# A nanobody against Leptospira 5-formyltetrahydrofolate cyclo-ligase

Our target is 5-formyltetrahydrofolate cyclo-ligase from Leptospira: MKLQSRNALRTLLTLLEEREKKDLAILEFLKEITFDARKIIAYSPDKWEVKVDPKVLGWEHSGKEIYFPRIQDEKLEFILPEAWESGPFGILEPKGTKTLNFKDAEWIIVPALGYDQLGYRLGRGGGFYDRTLFEMDFTKLIGLTYEELFPASFAKEDHDIRVGTIVTEKKIYQIV

Our starting nanobody, numbered sequentially rather than by an antibody scheme: EVQLVESGGGLVQAGGSLRLSCVASGITIGSRPMAWYRQPPGNERDWVATILGGGTLYADSVKGRFTVSRDNAKNTLYLQMNSLEPEDTATYYCWDFNNDIWGQGTLVTVSS

Every structure and outcome here is computed, so each effect is a plausible prediction that no experiment has checked.

## CDR1, CDR2 and CDR3 at the target's loops

Round 1 changes the nanobody's isoleucine 29 to arginine and asparagine 98 to leucine. Ile29, in CDR1, has no lasting contact, while Asn98, in CDR3, hydrogen-bonds to the target's backbone at Glu148 and Pro151. The variant scores far below the starting design, which remains the parent, our best so far. No reliable binding pose emerges, and we cannot separate the two substitutions.

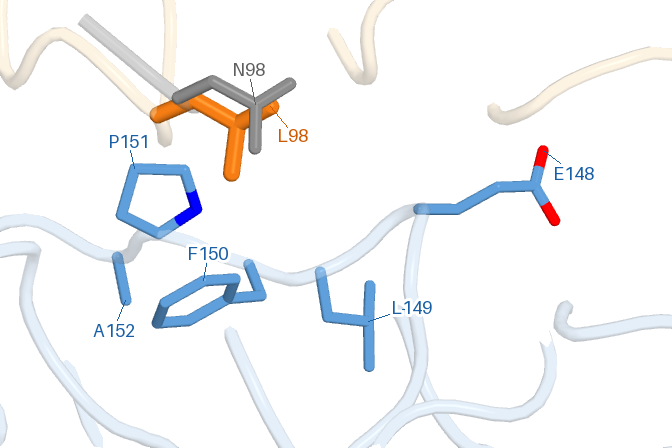
Asparagine 98 to leucine near the target's Glu148 to Ala152, with the old side chain gray, the new one orange and target residues blue. These views use one predicted model apiece and draw its polar contacts as dashes; the text counts only contacts that most of the models share.

Round 2 moves to CDR2: glycine 53 to arginine and glycine 55 to asparagine. Gly53 has no regular partner, and Gly55 only grazes the target's Leu15 and Glu17. This design scores above the parent and replaces it. Arg53 forms a salt bridge with the target's Glu148, and Asn55 rests on Leu15, hydrogen-bonding to its backbone and to Glu17. Together, these additions to an acidic patch seem to outweigh the loss of Asn98's bond to Glu148.

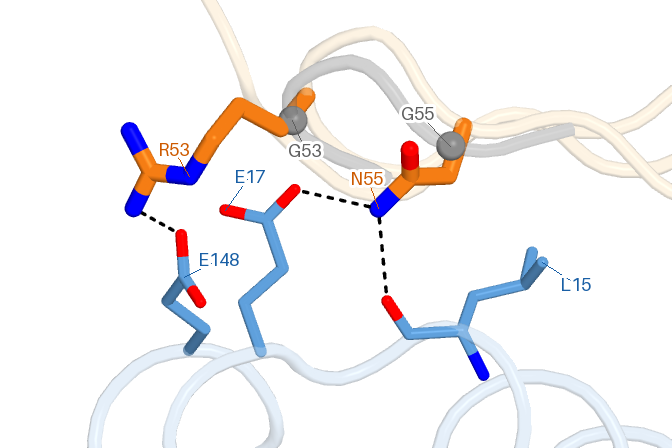
Glycine 55 to asparagine and glycine 53 to arginine, with the target's Leu15, Glu17 and Glu148.

Round 3 takes asparagine 98 to leucine alone. In the new parent, Asn98 hydrogen-bonds to the backbone of the target's Pro151. The result is inferior by the score. Leu98 lies against the target's Leu149 and makes a backbone hydrogen bond with Ser153, while its neighbour Phe97 trades Leu149 for Ala8. Perhaps these two bulky side chains compete for the same surface.

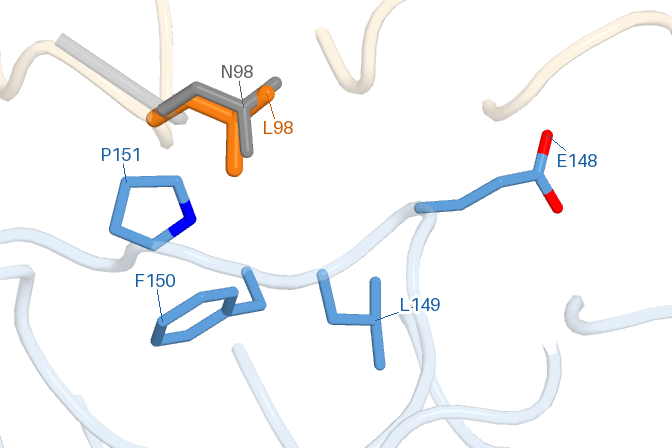
Asparagine 98 to leucine, beside the target's Glu148 to Pro151.

## CDR2 and the acidic patch

In round 4 we have arginine 53 to asparagine and asparagine 55 to aspartate, at the residues holding the target's Glu148, Leu15 and Glu17. The pair scores below the parent. Asn53 offers Glu148 only a neutral hydrogen bond, and Asp55 loses asparagine's hydrogen bonds and puts a negative charge beside Glu17. Weaker attraction and new repulsion could both contribute.

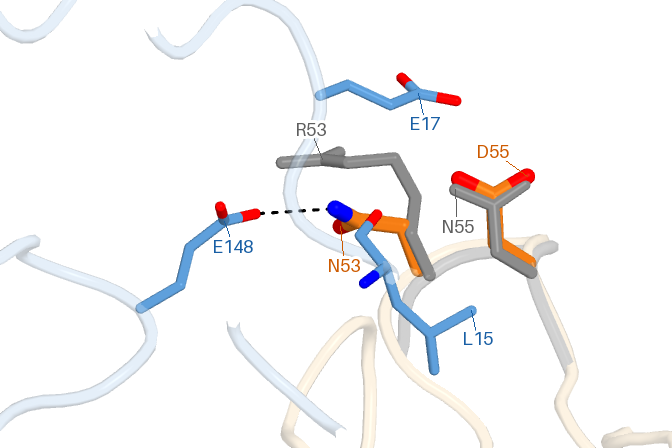
Asparagine 55 to aspartate and arginine 53 to asparagine, with the target's Leu15, Glu17 and Glu148.

Round 5 combines asparagine 55 to arginine with phenylalanine 97 to tryptophan. Asn55 bonds to the target's Leu15 and Glu17, and Phe97 covers its hydrophobic Leu9, Leu12, Leu149 and Ala152. By the score, this variant is far inferior. It has no dependable pose to inspect. Both side chains grow, so crowding is conceivable at either site.

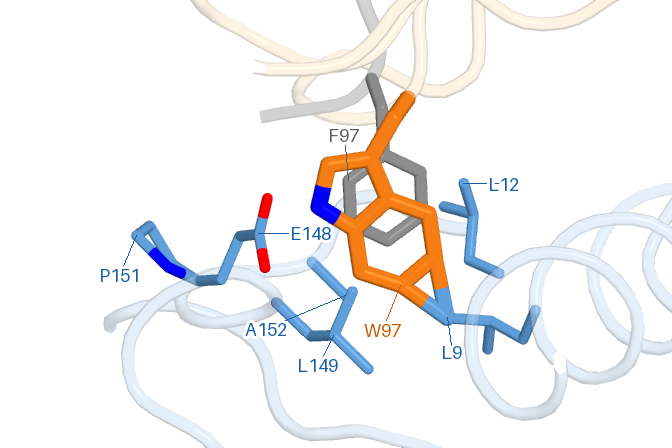
Phenylalanine 97 to tryptophan, among target residues including Leu9, Leu12, Leu149 and Ala152.

For round 6, the substitutions are arginine 53 to glycine and asparagine 55 to valine, again at the partners of the target's Glu148, Leu15 and Glu17. The design scores well below the parent. Gly53 reaches nothing, and Val55 touches Leu15 and Glu17 but has no side-chain group that can hydrogen-bond. The nanobody's Thr50 and Leu57 also lose some contact with the target's helix. New hydrogen bonds from Ser31 and Asn98 apparently cannot compensate.

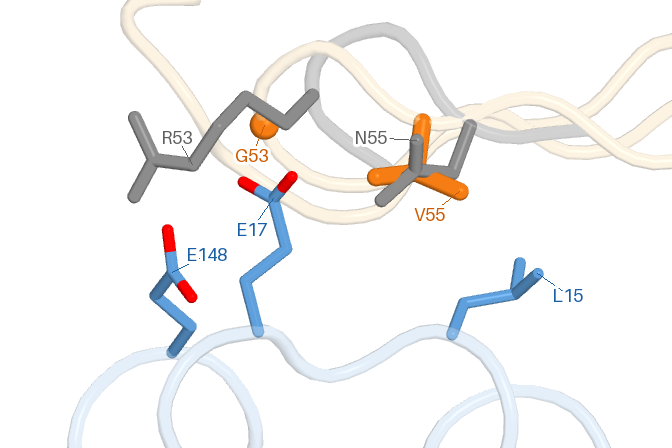
Asparagine 55 to valine and arginine 53 to glycine, near the target's Leu15, Glu17 and Glu148.

Round 7 pairs serine 31 to arginine, in CDR1, with arginine 53 to glycine. Ser31 just brushes the target's Glu148, the salt-bridge partner of Arg53. The score is about level, and we keep the parent. Gly53 makes no steady contact, but Arg31 bridges to both Glu17 and Glu148, and Asn98 regains its bond to the Glu148 backbone. This suggests that either loop can supply the positive charge.

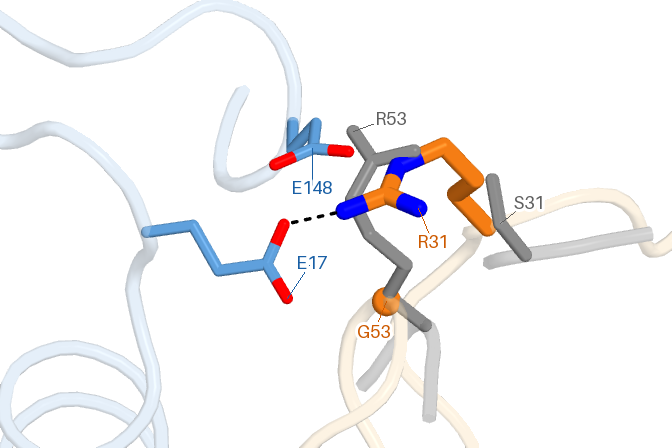
Serine 31 to arginine and arginine 53 to glycine, with the target's Glu17 and Glu148.

Round 8 isolates asparagine 55 to arginine, at the residue that hydrogen-bonds to the target's Leu15 backbone and Glu17. It scores far below the parent. Arg55 keeps the backbone bond and lies against both residues, yet forms neither a hydrogen bond nor a salt bridge with Glu17. An opposite charge nearby is no guarantee: the shorter amide probably has the geometry this spot needs. This substitution alone could also account for round 5.

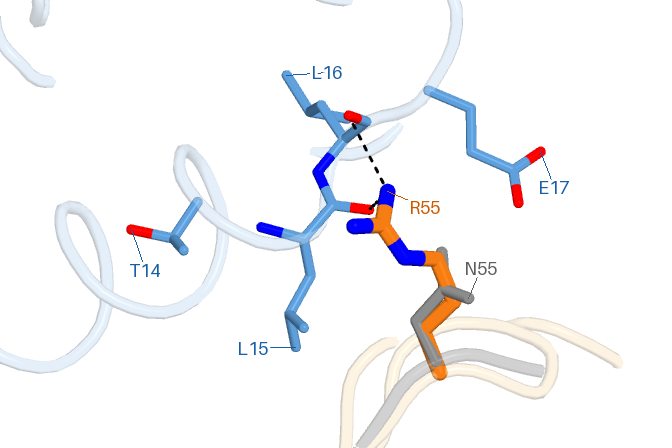
Asparagine 55 to arginine, beside the target's Thr14 to Glu17.

## The hydrophobic face and its rim

Round 9 brings leucine 52 to glutamate and phenylalanine 97 to tyrosine. Leu52, in CDR2, sits against the target's Leu12, Leu15, Leu16 and Glu148, and Phe97 against Leu9, Leu12, Leu149 and Ala152. The outcome is much inferior by the score, with no trustworthy pose. Placing a charge among leucines and next to a glutamate is likely costly, though tyrosine's hydroxyl may also be unwelcome.

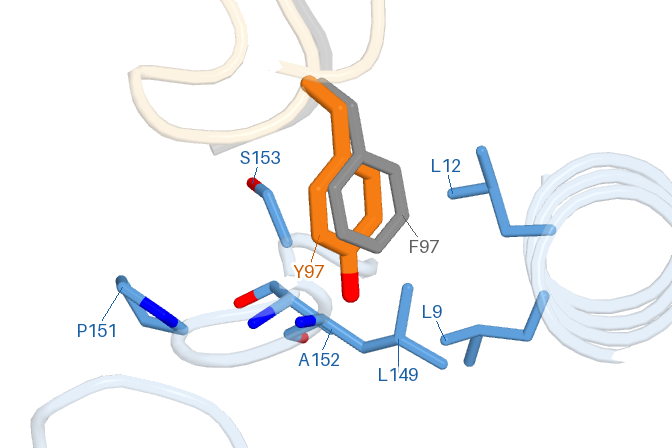
Phenylalanine 97 to tyrosine, laid onto the parent's pose near the target's Leu9, Leu12, Leu149 and Ala152.

Round 10 is asparagine 98 to glycine, at the CDR3 residue bonded to the backbone of the target's Pro151. This scores far below the parent, and the complex has no settled arrangement. Glycine offers neither a side-chain hydrogen bond nor a packing surface, and it may also loosen the loop.

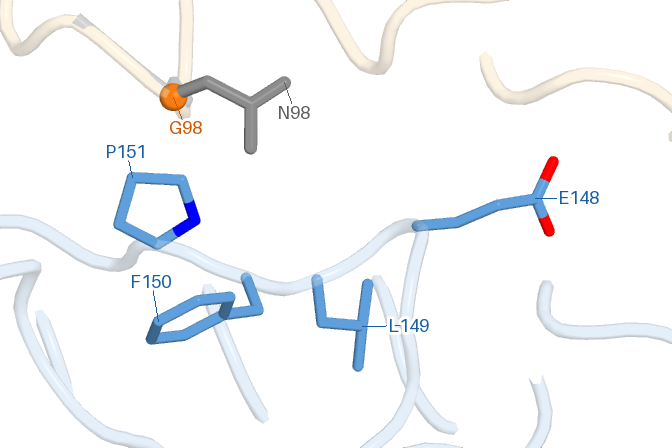
Glycine in place of asparagine 98, overlaid on the parent's pose beside the target's Glu148 to Pro151.

In round 11, phenylalanine 97 to asparagine replaces the ring covering the target's Leu9, Leu12, Leu149 and Ala152. The variant is far inferior by the score, again without a credible pose. A small polar amide is presumably a poor match for a patch with no polar side chains to pair with.

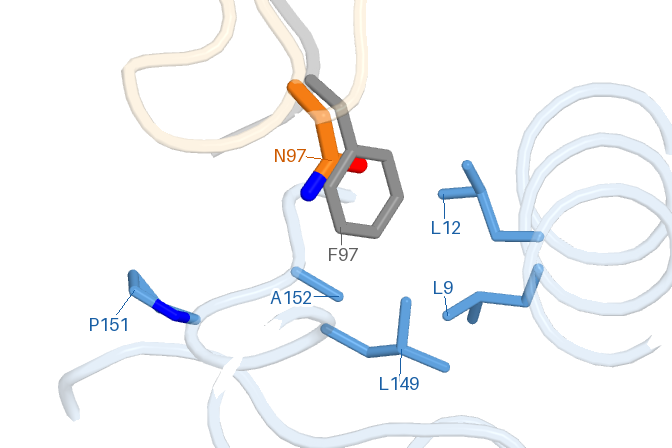
Phenylalanine 97 to asparagine, laid onto the parent's pose among the target's Leu9, Leu12, Leu149, Pro151 and Ala152.

Round 12 changes leucine 57 to alanine. This CDR2 leucine leans on the target's helix at Thr11 and Leu15. The design is superior by the score and becomes the parent. Ala57 still touches Leu15, and the framework's Trp47 recovers a contact with Thr11 that it had at the start. The smaller side chain may let the helix settle against the framework.

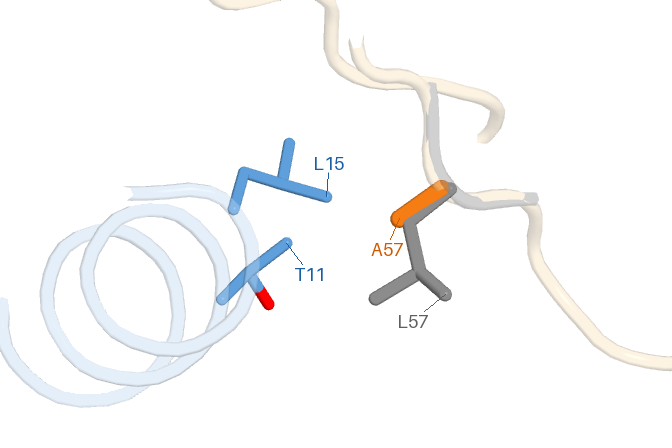
Leucine 57 to alanine, with the target's Thr11 and Leu15.

Round 13 combines phenylalanine 97 to isoleucine with asparagine 98 to leucine. Phe97 spans the target's Leu9, Leu12, Leu149 and Ala152, and Asn98 bonds to the Pro151 backbone. The pair scores above the parent, and we carry both forward. Ile97 touches only Leu12, while Leu98 takes over Leu149 and Ala152 and bonds backbone to backbone with Ser153. The nanobody's Trp95 and Trp102 reach the target's Gln4 and Arg53 lies closer against Glu148, though Thr50 and Leu52 leave Leu12, and Leu52 also leaves Glu148.

Recall that Leu98 scored below its parent in round 3. A smaller neighbour may now give it room, but Ala57 is also new since then, and we have not seen Ile97 alone.

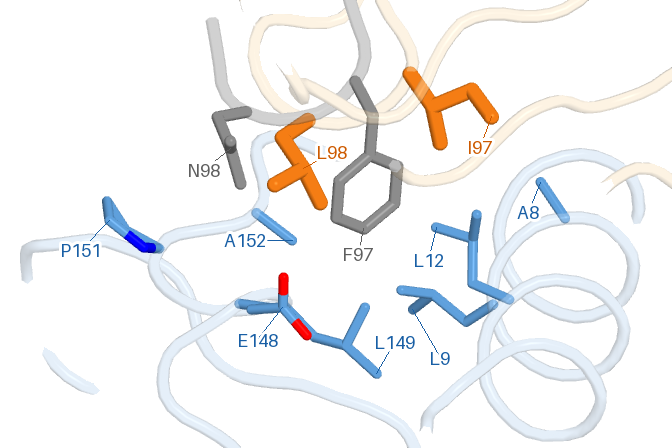
Asparagine 98 to leucine and phenylalanine 97 to isoleucine, with target residues including Leu12, Leu149 and Ala152.

Round 14 tries leucine 52 to glycine and leucine 98 to phenylalanine. Leu52 now contacts the target's Leu15 and Leu16, and Leu98 its Leu149, Ala152 and Ser153. This one scores well below the parent and yields no convincing pose. A hollow at 52, crowding at 98, or both could be responsible.

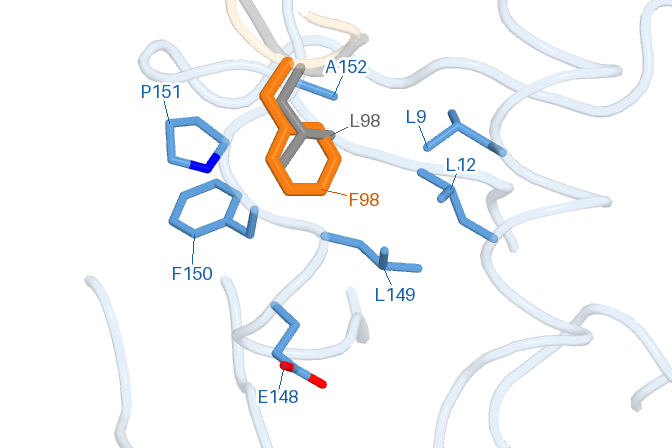
Leucine 98 to phenylalanine, overlaid on the parent's pose near the target's Leu9, Leu12 and Glu148 to Ala152.

Round 15 is isoleucine 97 to methionine, at the residue resting on the target's Leu12. By the score it is greatly inferior. Met97 keeps Leu12 and adds Ala8, so the contacts do not explain the drop. Methionine's greater flexibility is one possibility.

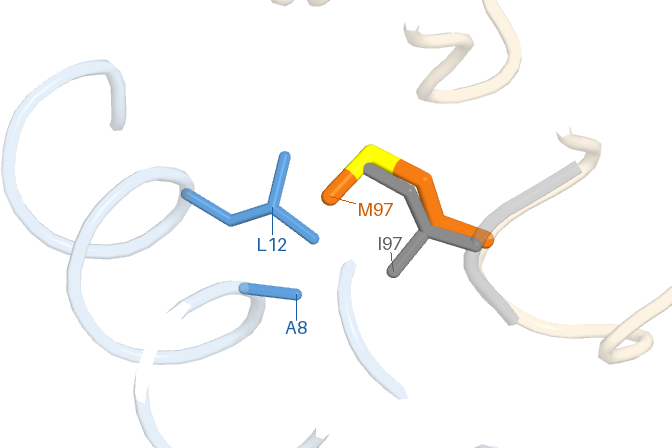
Isoleucine 97 to methionine, with the target's Ala8 and Leu12.

Round 16 joins arginine 53 to glycine with leucine 98 to isoleucine. Arg53 pairs with the target's Glu148, and Leu98 covers Leu149 and Ala152 while bonding to Ser153. The variant scores far below the parent. Ile98 keeps Leu149 and the backbone bond but misses Ala152, and Leu52 returns to the target's Leu12. The salt bridge is gone, with no Arg31 to stand in. That loss is a plausible cause, although isoleucine's different branching may matter too.

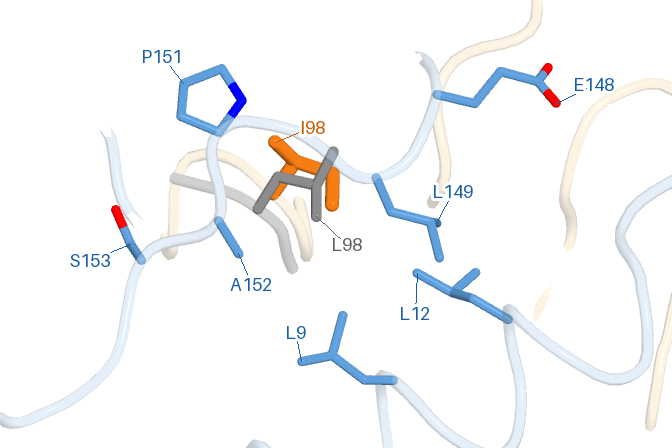
Leucine 98 to isoleucine, among target residues including Leu149, Ala152 and Ser153.

Round 17 makes the substitutions leucine 52 to serine and aspartate 100 to glutamate. Leu52 lies on the target's Leu15 and Leu16, and Asp100, in CDR3, on Ser153. The result is far inferior by the score. Ser52 hydrogen-bonds to the target's Glu148, Glu100 keeps Ser153 and bonds to Ser5, and Arg53 gains a salt bridge with Glu17. But positions 50 and 52 both lose Leu15, and 52 loses Leu16. The polar gains probably cannot repay that lost packing, though neither substitution is isolated.

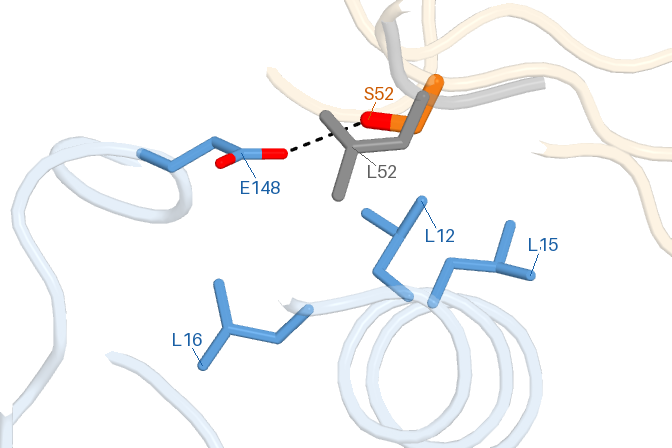
Leucine 52 to serine, with the target's Leu12, Leu15, Leu16 and Glu148.

## The whole interface

The best design comes from round 13. It carries Arg53, Asn55, Ala57, Ile97 and Leu98, scores far above the start, and has a confidently predicted interface.

Its sequence is: EVQLVESGGGLVQAGGSLRLSCVASGITIGSRPMAWYRQPPGNERDWVATILRGNTAYADSVKGRFTVSRDNAKNTLYLQMNSLEPEDTATYYCWDILNDIWGQGTLVTVSS

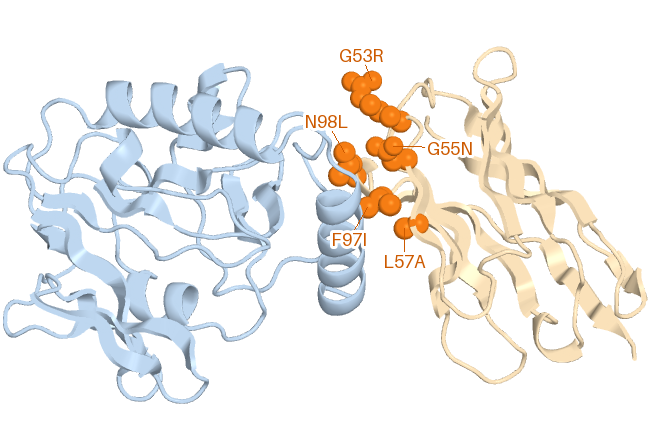
The whole final complex, with the target pale blue, the nanobody pale orange and side chains that differ from the start as orange spheres.

So what does this target want? The predictions favor hydrophobic cover for its helix and the neighbouring loops. The nanobody's Leu52 serves the target's Leu15 and Leu16, Ile97 and Pro33 meet Leu12, and Leu98 takes Leu149 and Ala152. Positions 97 and 98 are best chosen together, since leucine at 98 is favored beside isoleucine but was not beside phenylalanine. Position 57 does better with a small alanine, and Trp47, Thr50 and Trp95 line the helix, though they were never varied.

At the acidic patch, the predictions favor an arginine that reaches the target's Glu148, from position 53 or possibly 31, and an asparagine at 55 that hydrogen-bonds to both the Leu15 backbone and Glu17.

They argue against arginine at 55, asparagine or methionine at 97, and glycine at 98. Less certainly, because these came in pairs, they also discourage aspartate or valine at 55, polar or tiny residues at 52, larger rings at 97, and removing Arg53 without replacing its charge.